Designing a minibinder for a bacterial phosphotyrosine protein phosphatase I domain-containing protein

Target sequence: MTTRTSADSKLLLFVCTGNFYRSRHAEALFNWHAERHGLAARAFSRGLLTSLVADEPTLLSRDTERRLGELGIPLHHTGAAPTQLRKEDLARAHRTIALKRDEHHAMMRQSHPEWADRIEYWTVHDIDFLEPAHALPQIEARVLELVREFGGPA

Starting binder: MSLREILREIAKKYGLNAKELLSIVEEIERIAKAILGEEEFAKIRRSFTNIKATLLSLAVEEEAEEEARQ

The two are predicted to dock like this:
Amino acid sequence: MTTRTSADSKLLLFVCTGNFYRSRHAEALFNWHAERHGLAARAFSRGLLTSLVADEPTLLSRDTERRLGELGIPLHHTGAAPTQLRKEDLARAHRTIALKRDEHHAMMRQSHPEWADRIEYWTVHDIDFLEPAHALPQIEARVLELVREFGGPA
Amino acid sequence: MSLREILREIAKKYGLNAKELLSIVEEIERIAKAILGEEEFAKIRRSFTNIKATLLSLAVEEEAEEEARQ
């Protein structure tokens, strides 16, 4: 069985605030499925305000690392560290998805106003304050929908 | 009730805007870190980050609304 080459792949950009937790999870999960199923798409991720996580003792959320480990997904499917969103990232991505509209739309309008109404926004139910691990399963479900959209398993 | 709604109601209850509440949360976080130490603080660090990110988003929104009225 041959896998598709990445040379013609669509490039997806996942955005959250810190690029420490949510967007790194989405990136790793999508890339793992893309490699496994030979999809013509790859993902990267960025943060709207990575300074918010600058004092974290690790470069990746322990919750994200733990959950990816539970799923058997190697960490190399996401980047080494939180990375700030730049306009060049937005320009080169074929699709950009900010993971939480009610948090990210205002921030996008402030820092990247020409893109704020041109990108996609997901809505994640935010009971993180009360149920801290709740965000990852919601993100996983949405990423699996994307995998199917690019021809992955139903 | 979402975290955003909870924080908005707290701010309203105490007559604060989101930026002011953010400043208070940052002070509480600093105190919590000093009291608990890094090992114990690590267990709640993400909750503080989520609260701060939500308040930053609210503060940006409030500033935009105020500028639009002027």

All structures and binding effects here are computed estimates that only experiments could confirm.

1. Is A to L at position 53 a gain or a loss for binding? A large predicted loss. In the binder's third helix, A53 rests against target T17, but the mutant finds no reliable binding arrangement. Leucine may be too bulky here.

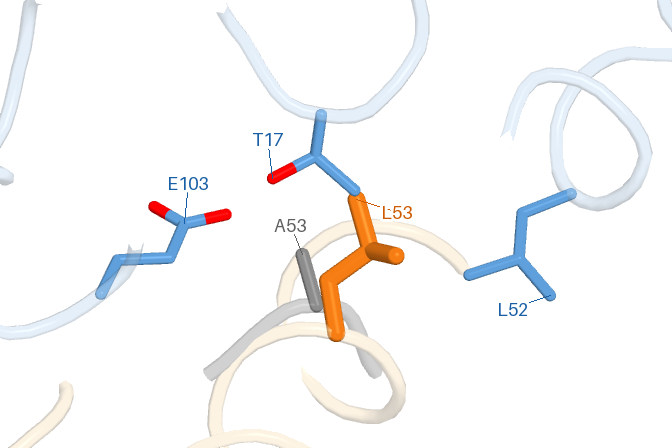
A to L at position 53 near target T17, L52 and E103, with the old side chain gray, the new one orange and target residues blue. Dashes in these pictures mark polar contacts in a single prediction; a bond that most other predictions lack is treated as absent in the text.

2. True or false: S to N at position 2, with A to W at position 53, would cost binding. True, and heavily, as modelled. Binder S2 only grazes target D126, whereas A53 lies against target T17. The mutant's placement is uncertain. Crowding by tryptophan is plausible, though this pair alone cannot show it.

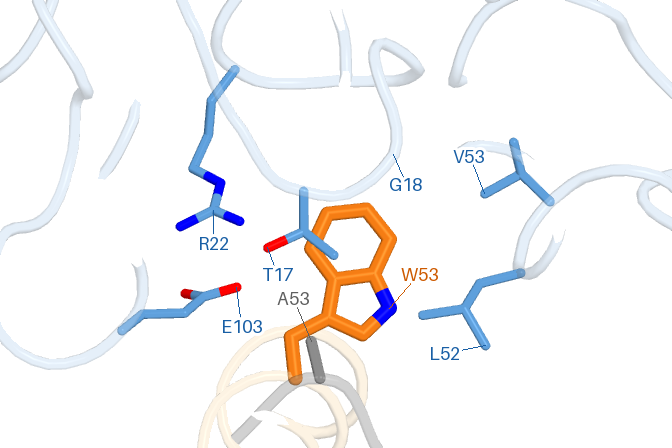
A to W at position 53, near target T17, R22 and E103.

3. Is complex formation favoured or disfavoured by R to F at position 4? Disfavoured, the prediction says. In the first helix, R4 hydrogen-bonds to the backbone of target D102. Phenylalanine keeps contact but cannot donate that bond, a likely reason for the decline. Binder R46 also loses its hydrogen bond to target Y21.

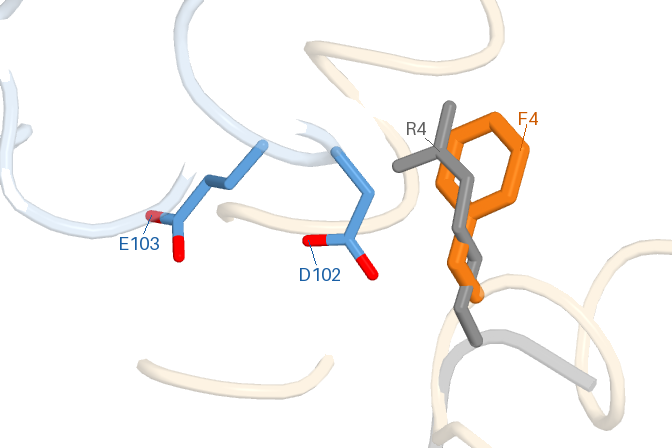
R to F at position 4, beside target D102 and E103.

4. Does binding gain or lose from R to L at position 45, with E to A at position 63? It is predicted to lose. In the third helix, R45 forms salt bridges with target D55 and E56, while binder E63 brushes target Q110. The mutant cannot be placed with confidence. Losing the salt bridges could explain this, but the mutations are not separated.

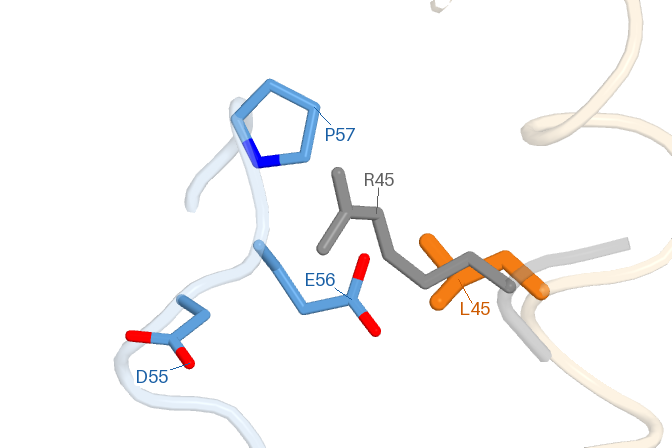
R to L at position 45, beside target D55, E56 and P57.

5. True or false: S to N at position 2 alone would cost binding. False; predicted binding is retained. This loop residue trades a faint contact with target D126 for one with D102. That points to tryptophan as the cause of mutant 2's loss.

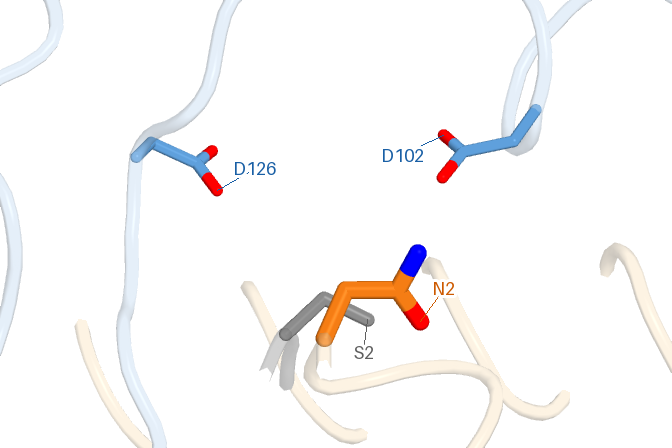
S to N at position 2, near target D102 and D126.

6. Is the complex favoured or disfavoured by V to A at position 60? Favoured, by computation. Both side chains meet A106 and Q110 on a target helix, and binder S57 now also reaches target M107. The smaller alanine probably lets the helices settle closer. This mutant becomes the baseline.

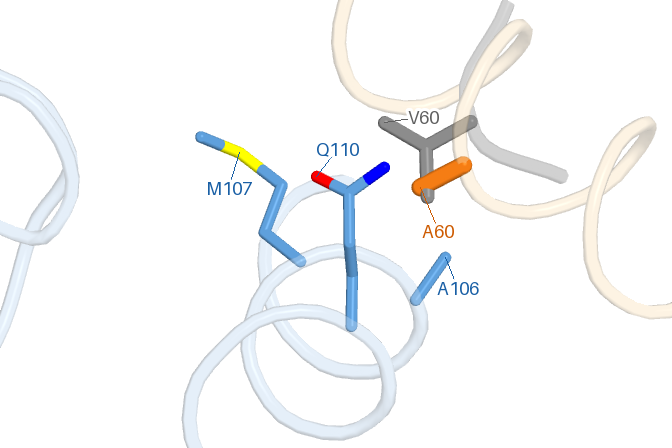
V to A at position 60, facing target A106, M107 and Q110.

7. Would you call R to D at position 46 a gain or a loss? A large loss in predicted binding. Binder R46 lies against target Y21 and P132 and forms a salt bridge with D63. Aspartate keeps the P132 contact and hydrogen-bonds to target S61, but leaves Y21 and puts negative charge near D63. Attraction seemingly turns to repulsion.

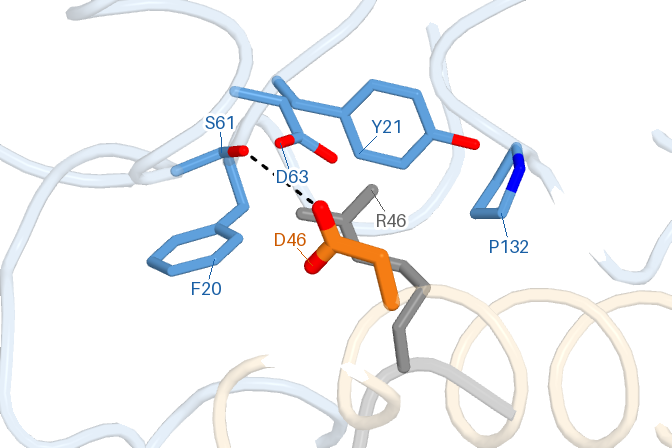
R to D at position 46, among target Y21, S61, D63 and P132.

8. True or false: L to R at position 3, with I to V at position 6, would cost binding. False; it is expected to hold steady. Both first-helix positions touch target F129 before and after. Binder R3 adds a salt bridge to target D126, yet the pair brings no net benefit and is not kept.

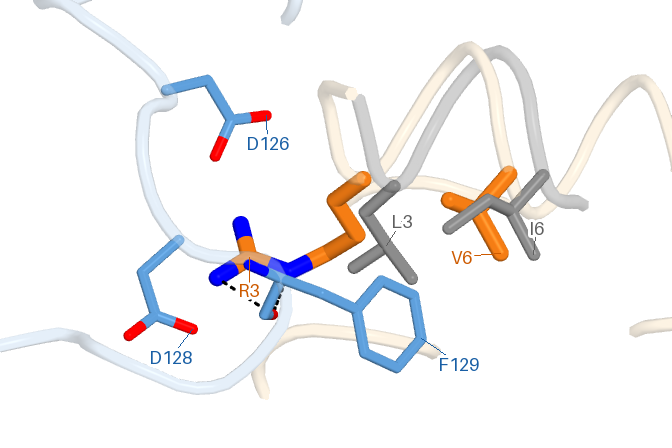
L to R at position 3 and I to V at position 6, near target D126 and F129.

9. Is association favoured or disfavoured by S to K at position 47, with A to W at position 64? Favoured, as modelled. Binder S47 sits against target L130, which lysine only skims. Binder A64 has no lasting contact, whereas tryptophan reaches target R109. An aromatic ring suits arginine's flat, charged group and may help, though neither mutation is tested alone. Both join the baseline.

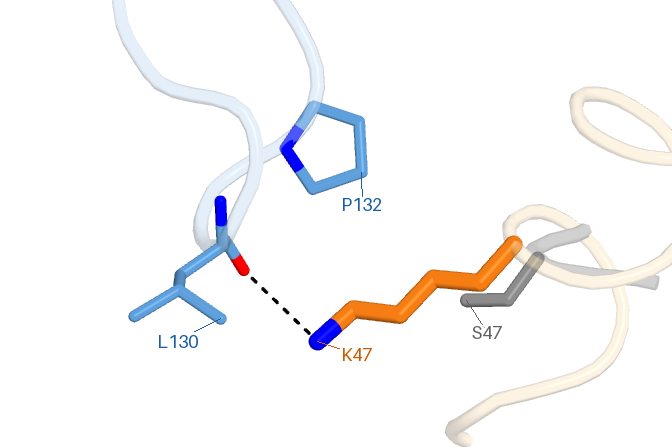
S to K at position 47, near target L130 and P132.

10. Is L to H at position 56 a gain or a loss? A predicted gain. In the baseline, L56 touches target L49; histidine touches both L49 and L52, while binder T49 loosens its contact with target L52. The flat ring may fit these leucines better. Histidine is carried forward.

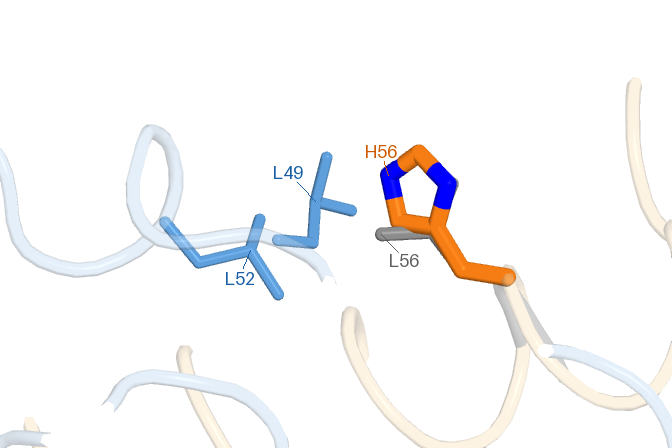
L to H at position 56, against target L49 and L52.

11. True or false: R to E at position 45 would cost binding. True; the computed loss is large. Binder R45 pairs with target D55 and E56 and hydrogen-bonds to the D55 backbone. Glutamate gives up these bonds and sets its own negative charge beside E56. Together with mutant 4, this suggests the acidic loop needs a positive partner.

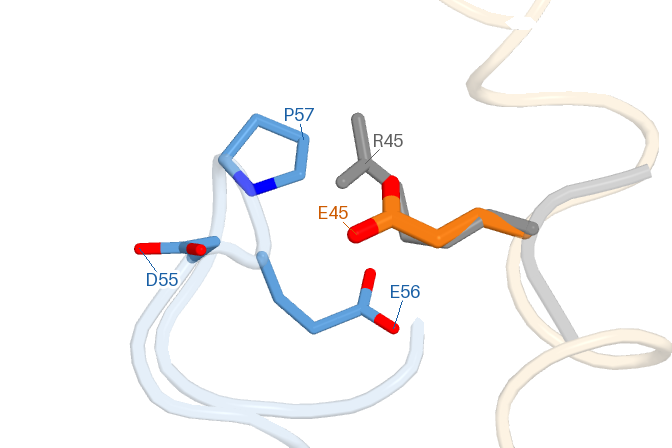
R to E at position 45, beside target D55, E56 and P57.

12. Is the complex favoured or disfavoured by K to L at position 47? Neither, in the prediction. Binder K47 has no persistent contact in this baseline, while leucine meets target F129 and L130. The contacts do not explain why that adds nothing. Lysine stays.

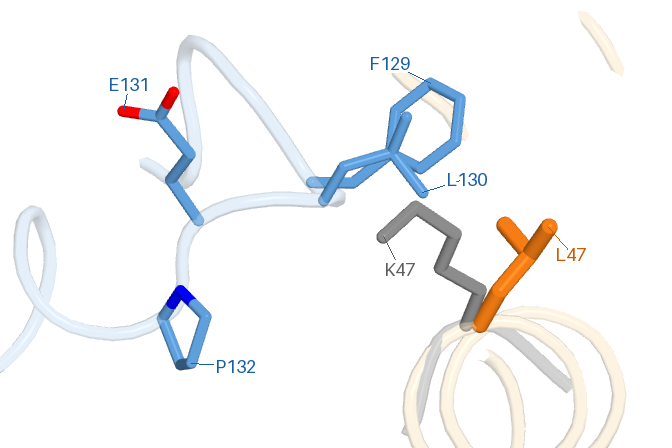
K to L at position 47, near target F129, L130 and P132.

13. Does A to V at position 60 bring a gain or a loss? A large modelled loss. Valine still touches target A106 and Q110, but binder E63 loses its hydrogen bond to Q110. Reversing the mutation from mutant 6 supports the idea that a branched side chain holds the helices apart.

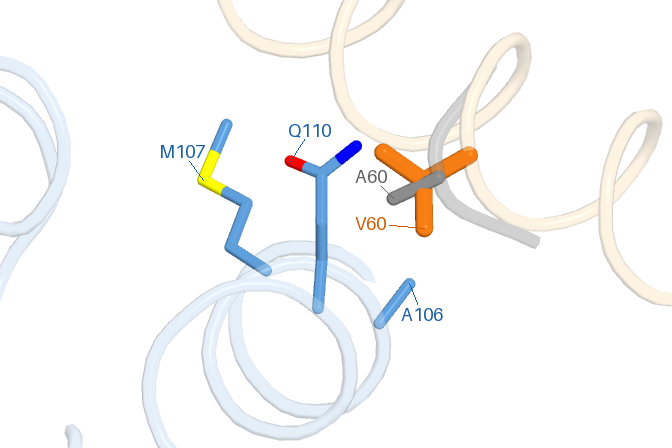
A to V at position 60, facing target A106, M107 and Q110.

14. True or false: K to T at position 47, with K to P at position 52, would cost binding. True, with a steep predicted drop. Threonine grazes target E131, where lysine had no regular partner. Proline keeps binder position 52 against target L52, but binder H56 loses its contact there. Proline lacks the backbone hydrogen a helix needs and may distort the third helix, though its effect is not isolated.

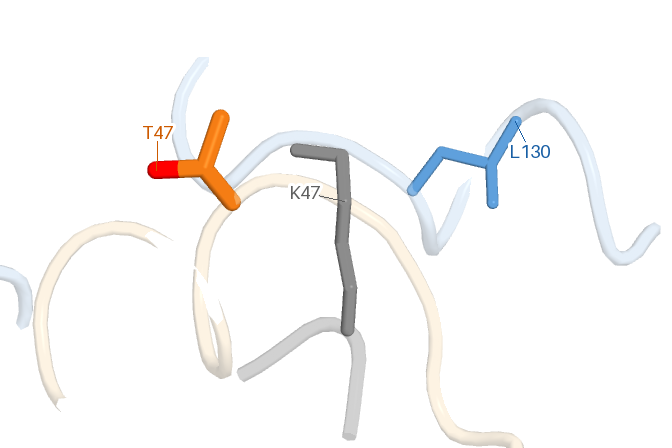
K to T at position 47 near target L130, with the old binder overlaid on the new pose.

15. Is complex formation favoured or disfavoured by T to H at position 49? Neither; predicted binding is about the same. Binder T49 lightly touches target L52, V53 and E56. Histidine leans on V53 and E56 and hydrogen-bonds to D55, E56 and the L52 backbone. Binder H56 meanwhile loses contact with target L52, perhaps cancelling the benefit. Threonine remains.

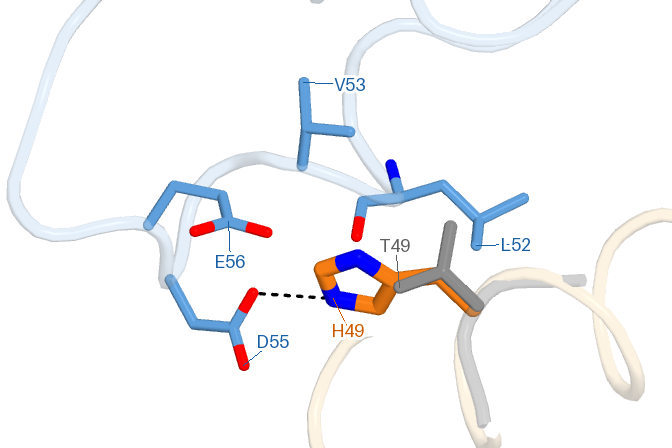
T to H at position 49, among target L52, V53, D55 and E56.

16. Is I to P at position 6, with A to K at position 53, a gain or a loss? A loss, by computation. Binder position 6 has no stable target contact either way, though proline could disturb the first helix. Lysine exchanges alanine's contact with target T17 for one with E103, and comes near the positive R22. Either mutation could be responsible.

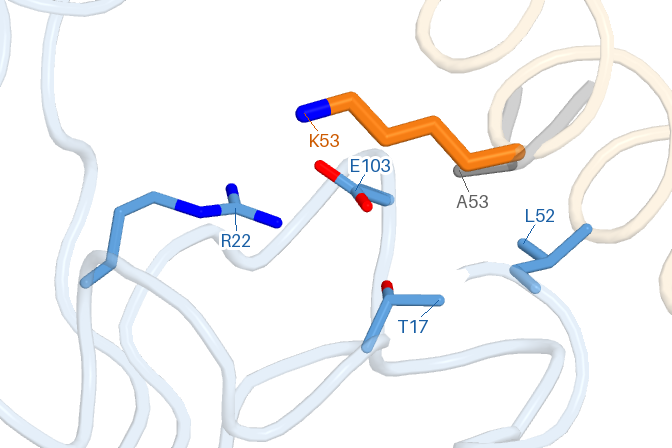
A to K at position 53, near target T17, R22 and E103.

The best design is mutant 10, predicted to bind far better than the start, with a confidently modelled interface. It carries S to K at position 47, L to H at position 56, V to A at position 60 and A to W at position 64.

Final binder: MSLREILREIAKKYGLNAKELLSIVEEIERIAKAILGEEEFAKIRRKFTNIKATLHSLAAEEEWEEEARQ

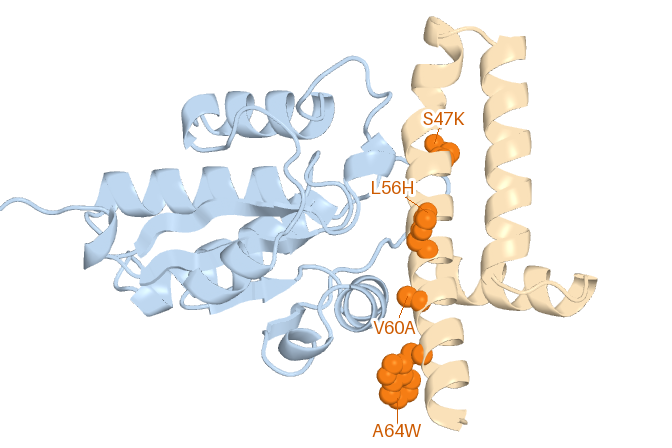
The final complex, with the target pale blue, the binder pale orange and the side chains that differ from the start as orange spheres.

Against this target, the predictions favour a binder whose third helix carries most of the interface. They favour arginine at position 45 for target D55 and E56, and at position 46 for target D63, Y21 and P132. Alanine suits position 53, against target T17, and position 60, against target A106 and Q110. Histidine at position 56 covers target L49 and L52, and tryptophan at position 64 may help by reaching target R109. In the first helix, arginine at position 4 supplies a hydrogen bond to the backbone of target D102.

Binder positions 2, 47 and 49 tolerate the single mutations tried, but extra contacts there bring no predicted reward. The predictions argue against acidic residues at positions 45 and 46, phenylalanine at position 4, added bulk at positions 53 and 60 and, less certainly, proline within the helices.